Student: The target is a bacterial DUF4440 domain-containing protein: MKTLPFLLYLLLISSSAFSQNPLNTKGESQEIINLIGSYSTARETKDTVLLKEILVEDVDQLVSSGVWRKGIDEAVKGMMESSAQNPGDRILKVESIRFLNPDAAIVDARYEIKNASGIVRKMWSTFVVVTETEQWKISAIRNMLPVGN

The starting design is a 68-residue minibinder: GSSDEELRETLAFLERLREPLQVLRRAILAEMWASGEPSPATERLYELFESVAKPVRERIREIRRILA

Structure prediction before any mutation:
């Protein structure tokens, strides 16, 4: 009776199918990870030139307080003001990348800010990223502070 | 020119490559998207594309940092 190996094979196929992304190449994912890293670096170093290189012109951001920043100038200005008003070490870790098509993806990242007192604000940051002329750029940012833990 | 001027000329050349590279990138990724699972031939084609595109991107980023 050889049915057990066949059942194990079916389970492995099912698990693999659930984890597959239609467009899952290491090169594109790595470039998106690099993009989010550049955003984190630009925020940490207050590098507005780098921010403007990695954001699309019509970027929008919803911050955790519920305030919208629309367009690249308003977004960068708000980012600089927020960094000045909320000093601390920022850690931004990509948790998932989901491609919508070859030129667009949703990125969910864990976002933490540790202030000088050692208190950590933990948030999610969701990015919509798009390609412009062979370069991934940030098109939308949504920050969320989880409630109830 | 100066060394900065030579870097600006190189940057301008490399930036002109971005549009044809985007066309090539888009074609390869569209094939992968349509199939859902890339063939070995398509995976090799993407690797060859990246062997050209990645150094171009990295050099552009490097020159921009030097000239910043």
């Amino acid at each position: 009776m050889k049915t057990l190996p066949f059942l194990l094979y079916l389970l492995l196929i099912s698990s693999s199918a659930f984890s597959q992304n239609p467009l899952n190449t290491k090169g594109e994912s790595q470039e998106i990870i690099n993009l989010i890293g550049s955003y984190s670096t630009a925020r940490e170093t207050k590098d507005t030139v780098l921010l403007k290189e990695i954001l699309v012109e019509d970027v929008d951001q919803l911050v955790s307080s519920g305030v919208w920043r629309k367009g690249i100038d308003e977004a960068v200005k708000g980012m600089m003001e927020s960094s000045a008003q909320n000093p601390g070490d920022r850690i931004l870790k990509v948790e998932s990348i989901r491609f919508l098509n070859p030129d667009a993806a949703i990125v969910d990242a864990r976002y933490e800010i540790k202030n000088a007192s050692g208190i950590v604000r933990k948030m999610w940051s969701t990015f919509v990223v798009v390609t412009e002329t062979e370069q991934w750029k940030i098109s939308a940012i949504r920050n969320m502070l989880p409630v109830g833990n | 020119g100066s060394s900065d001027e030579e870097l600006r000329e190189t940057l301008a050349f490399l930036e002109r490559l971005r549009e044809p590279l985007q066309v090539l990138r888009r074609a390869i990724l569209a094939e992968m998207w349509a199939s859902g699972e890339p063939s070995p031939a398509t995976e090799r084609l993407y690797e060859l594309f990246e062997s050209v595109a990645k150094p171009v991107r990295e050099r552009i980023r490097e020159i921009r940092r030097i000239l910043a």

How does it sit?

Tutor: Both the structures and the effects on binding are computed predictions, not measurements. Two helices lie against an acidic surface. On the first, R25 pairs with target E28 and D103, while L29 and W33 cover a patch around target P102. On the second, Y46 hydrogen-bonds to target E28, and R57 pairs with target E31 and E134.

Student: What does Q22R do in the first round?

Tutor: It is predicted to be deleterious. On the first helix, Q22 hydrogen-bonds to target T131 and the backbone of E134. With arginine, the binder has no reliable placement, so glutamine stays.

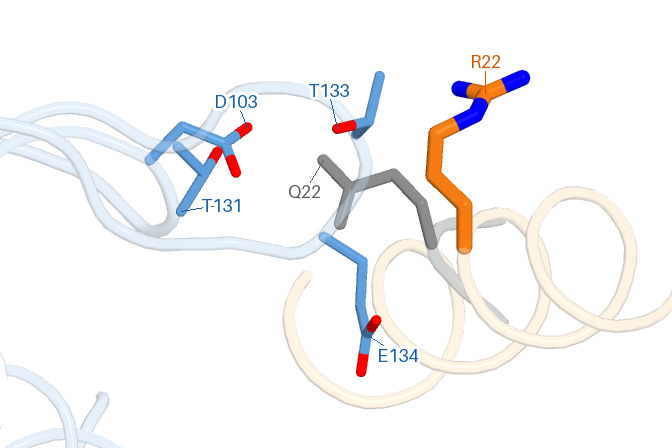
Q22R near target D103, T131, T133 and E134, with the old side chain gray, the new orange and target residues blue. In every panel, a dashed line is a polar contact in that particular model; the description keeps to bonds found in a majority of the models.

Student: And R61H, on the second helix?

Tutor: That is predicted to be neutral. R61 has no lasting contact, and histidine only grazes target E53. The replacement is not kept.

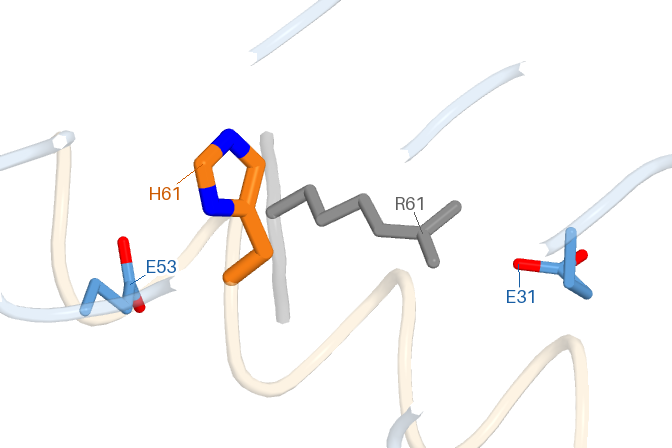
R61H near target E31 and E53.

Student: What about L29K?

Tutor: The calculation strongly disfavors it. L29 rests against target L23, E28 and P102. Lysine leaves the pose uncertain, perhaps because this partly nonpolar patch accommodates a charge poorly.

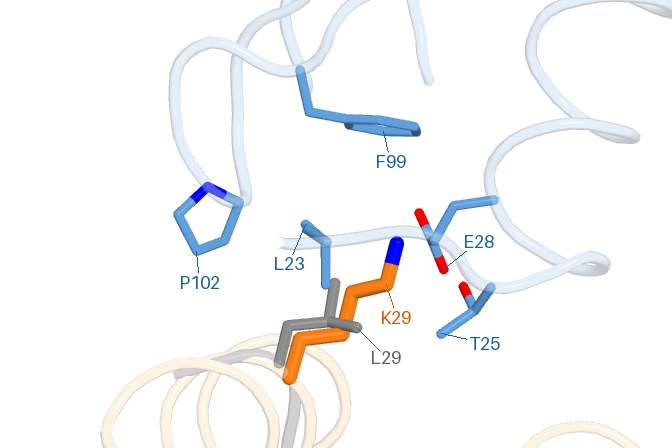
L29K overlaid on the earlier pose, near target L23, E28 and P102.

Student: How does R18K fare?

Tutor: It is predicted to be tolerated, with no gain, so R18 stays. On the first helix, lysine still touches target T133 but loses the hydrogen bond to Q135, suggesting that bond is dispensable here.

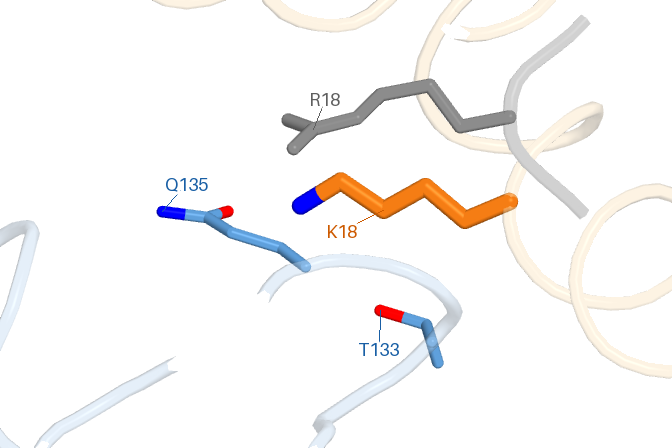
R18K beside target T133 and Q135.

Student: What happens with R25L/R57Y/R64H?

Tutor: It is predicted to destabilize the complex greatly. R64 only brushes target E53, but R25 and R57 both form salt bridges. Losing their charges may explain why no clear pose emerges, though their effects cannot be separated.

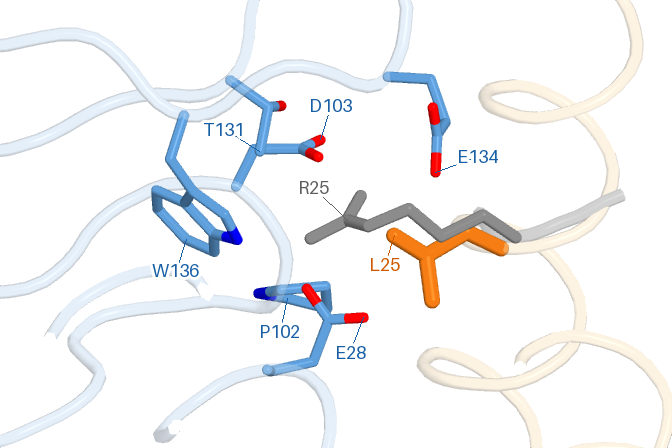
R25L overlaid on the earlier pose, near target E28, P102 and D103.

Student: And R25K alone?

Tutor: That is predicted to diminish binding. Besides its salt bridges, R25 hydrogen-bonds to the backbone of target P102. Lysine keeps the charge yet gives no dependable pose, so arginine's broad head, able to engage several partners, probably matters.

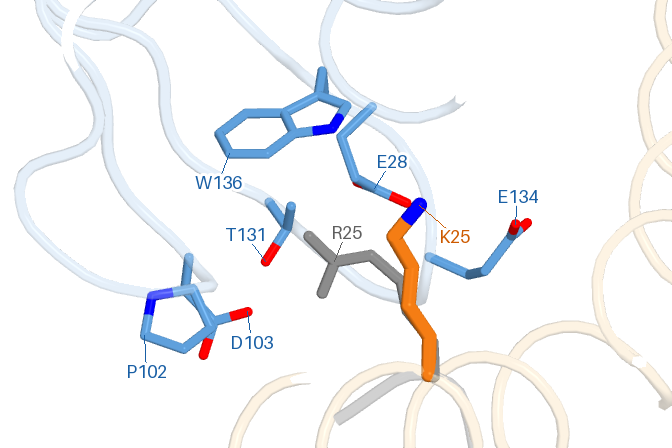
R25K overlaid on the earlier pose, near target E28, P102 and D103.

Student: What does Q22L do?

Tutor: It is predicted to be very damaging. Leucine's side chain cannot make glutamine's hydrogen bonds to target T131 and E134, and the placement becomes uncertain. A nonpolar group may suit this polar spot poorly.

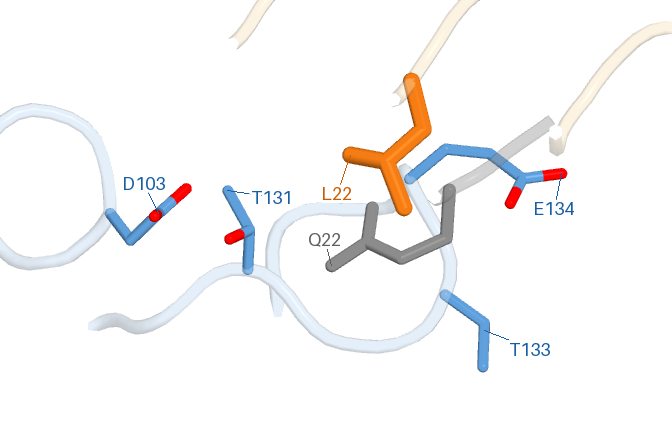
Q22L near target D103, T131, T133 and E134.

Student: How about Q22P/W33L/E50G?

Tutor: This is heavily disfavored by the calculation, with no settled pose. Proline and glycine can weaken helices, and leucine is small for the surface W33 covers, target P22, L23 and F99 through P102. Any of these could outweigh removing the binder's E50 from beside acidic target residues.

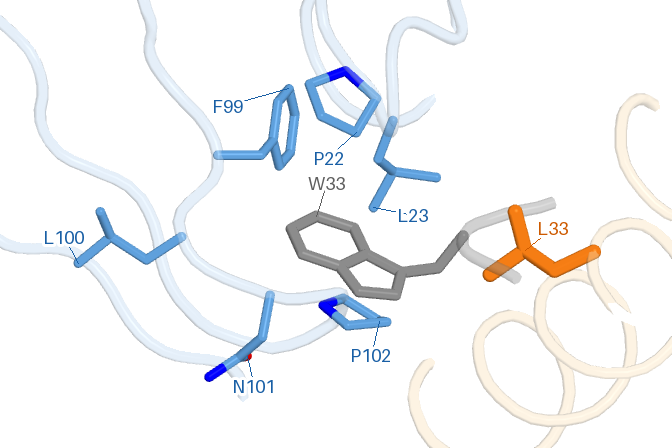
W33L overlaid on the earlier pose, near target P22, L23, F99 and P102.

Student: And R18H/E19S/L29W?

Tutor: Binding is predicted to diminish sharply. E19 has no steady partner, but histidine shortens R18's reach toward target Q135, and tryptophan may crowd L29's site. Without a credible pose, the cause stays open.

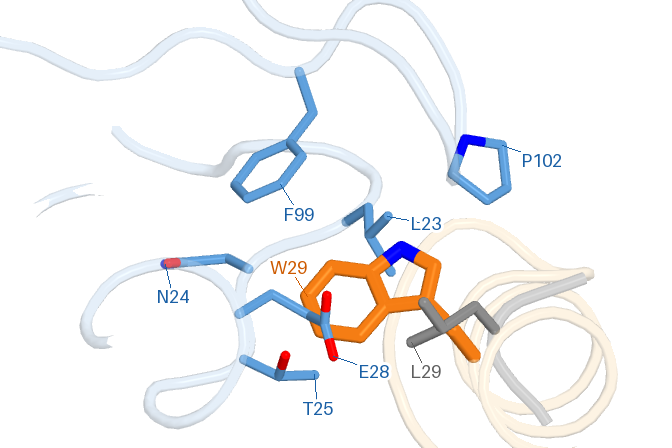
L29W overlaid on the earlier pose, near target L23, E28 and P102.

Student: What comes of R26V/L29E/E50R?

Tutor: It is predicted to be highly deleterious, and the pose is unresolved. Valine forfeits R26's salt bridge with target D103, and glutamate would put a negative charge beside target E28. Any relief of repulsion from E50R is hidden.

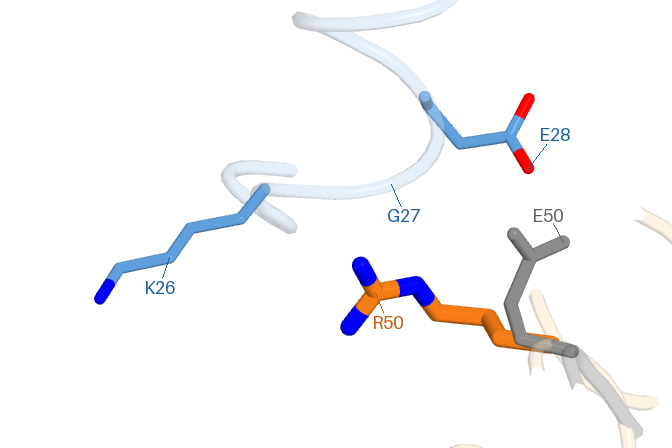
E50R overlaid on the earlier pose, near target K26, G27 and E28.

Student: And L21E/L29Y/R64K?

Tutor: The calculation strongly disfavors it, so the start remains the best design so far. L21 and R64 only skim target E134 and E53, respectively. Glutamate might repel the former and tyrosine might crowd target P102, but no trustworthy pose shows this.

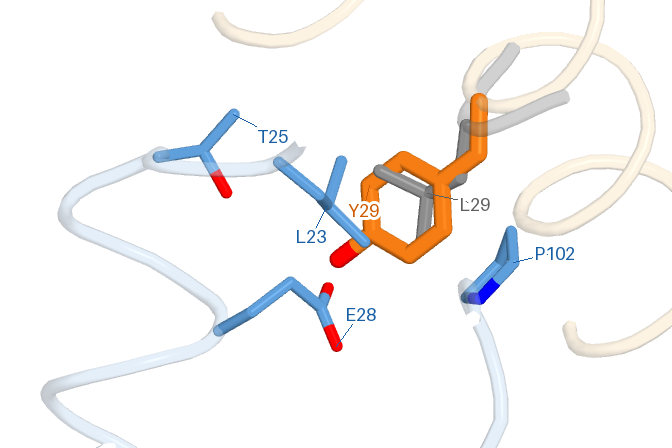
L29Y overlaid on the earlier pose, near target L23, E28 and P102.

Student: What about R44A/V56N/R61H?

Tutor: It is predicted to boost binding greatly and becomes the best design so far. H61 now lies against target E53 and hydrogen-bonds to Q135. The binder's R18 gains a salt bridge with target E134, although its W33 and Y46 lose some packing.

Binder positions 44 and 56, on the second helix, have no steady target contact before or after. Yet R61H alone is predicted to be neutral, so one or both probably help indirectly, in a way the contacts do not explain.

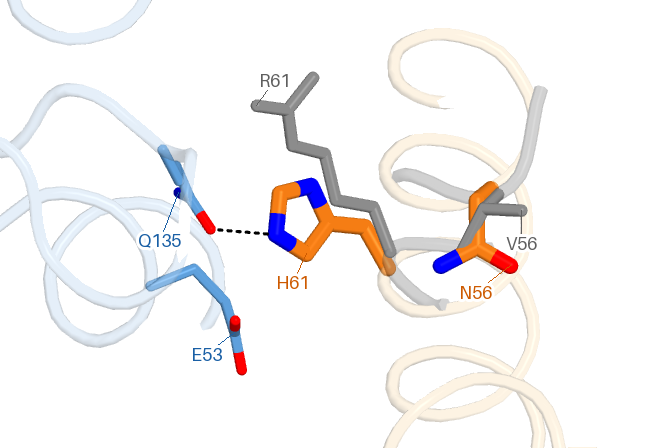
R61H and V56N with target E53 and Q135, the old binder overlaid on the new pose.

Student: What does Q22R do on this background?

Tutor: Here it is predicted to be advantageous, and it is carried forward. Arginine gives up glutamine's hydrogen bonds to target D103, T131 and E134, and simply rests on T133. Meanwhile R18 gains a hydrogen bond to target T133, and W33 regains target F99. The contrast with the first round suggests that this replacement's value depends on the rest of the binder.

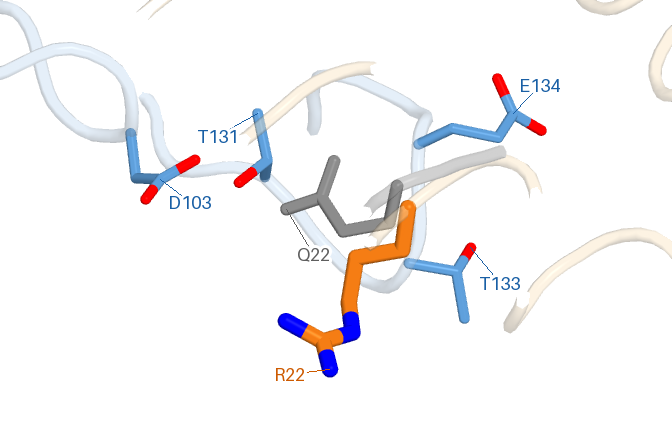
Q22R near target D103, T131, T133 and E134.

Student: How does R22N/R57Q/R65M compare with that design?

Tutor: It is predicted to be severely damaging, leaving no clear placement. R57's salt bridges to target E31 and E134 would go, as would one that R65 now makes with target D47. Stripping positive charge from opposite an acidic surface is a plausible cause.

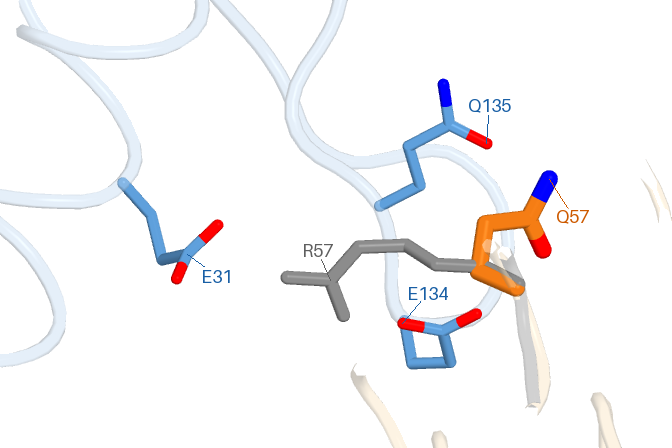
R57Q overlaid on the earlier pose, near target E31, E134 and Q135.

Student: And R57K by itself?

Tutor: It is predicted to destabilize the complex markedly. R57 spans target E31 and E134 while touching Q135. Lysine yields no reliable pose, which suggests that arginine's reach and shape count as well as its charge.

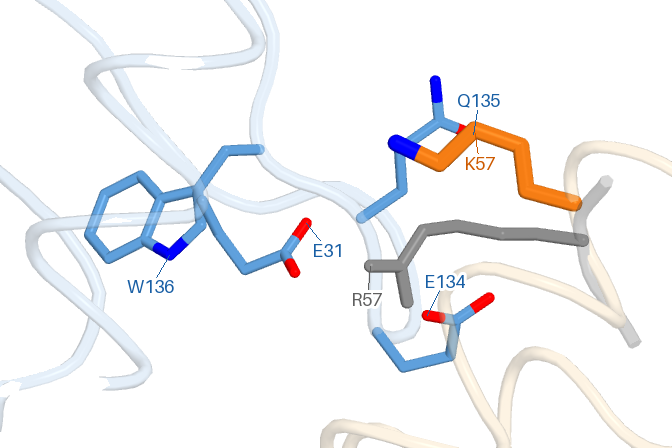
R57K overlaid on the earlier pose, near target E31, E134 and Q135.

Student: What about L29V?

Tutor: That is predicted to be neutral, and leucine stays. Valine keeps contact with target E28 and P102 and adds L23, while the binder shifts and Y46 loses its hydrogen bond to the target's backbone. A somewhat smaller aliphatic side chain apparently suffices.

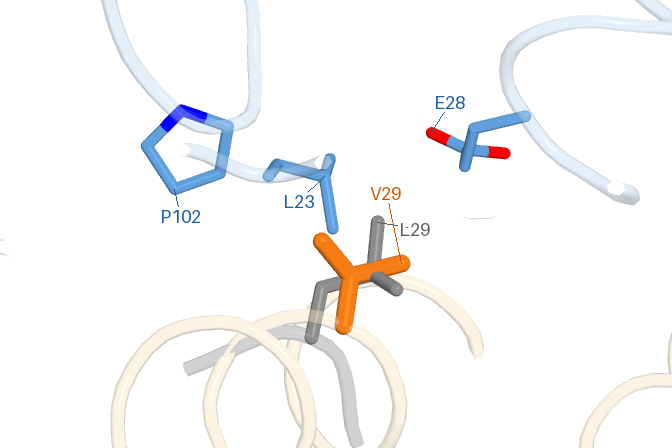
L29V beside target L23, E28 and P102.

Student: And L29A/K54A/N56V?

Tutor: This is strongly disfavored by the calculation, with the pose undefined. Alanine may be too small at position 29, K54A removes a salt bridge with target E31, and N56V undoes an earlier replacement. None is tested alone.

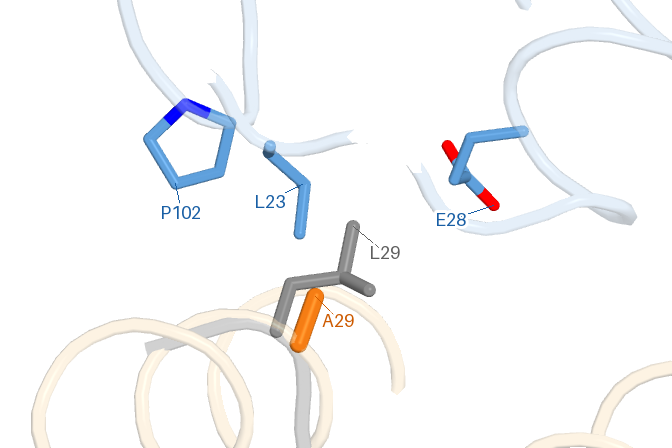
L29A overlaid on the earlier pose, near target L23, E28 and P102.

Student: What does L21R/Y46H/R65I do?

Tutor: It is predicted to diminish binding greatly. L21 now leans on target E134, Y46 lies over target G27 and hydrogen-bonds to E28, and R65 pairs with target D47. Changing them together leaves no convincing pose and no single culprit.

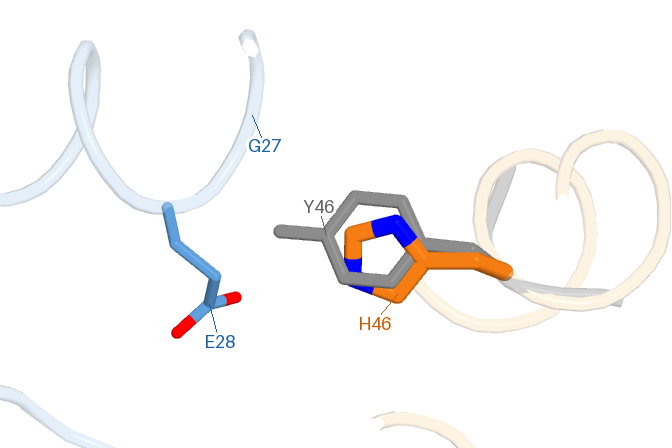
Y46H overlaid on the earlier pose, near target G27 and E28.

Student: Which design is best overall?

Tutor: The one carrying Q22R/R44A/V56N/R61H, predicted to bind far better than the start, with a confidently modelled interface: GSSDEELRETLAFLERLREPLRVLRRAILAEMWASGEPSPATEALYELFESVAKPNRERIHEIRRILA

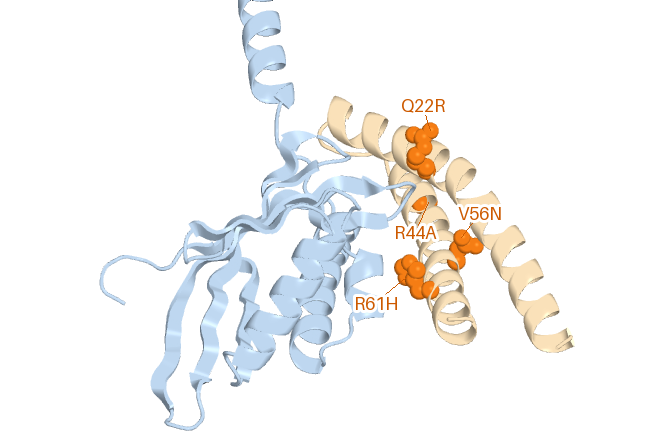
The final complex, target pale blue and binder pale orange, with side chains that differ from the start as orange spheres.

Student: So what does this target want from a binder?

Tutor: The predictions favor positive side chains facing its acidic surface. Arginine is preferred at binder position 25, against target E28 and D103, and at 57, against target E31 and E134. The binder's R18, R26, K54, R64 and R65 add further salt bridges, and lysine is tolerated at 18 in the starting design.

For packing, the favored design has leucine or valine at 29 and W33 around target P102, with Y46 on target G27 and E28. H61 is favored in company with A44 and N56, and R22 only once those are present.

The predictions argue against lysine at binder positions 25, 29 or 57, and leucine at 22. Aromatic residues, glutamate or alanine at 29 also look risky, though that evidence comes only from combined replacements.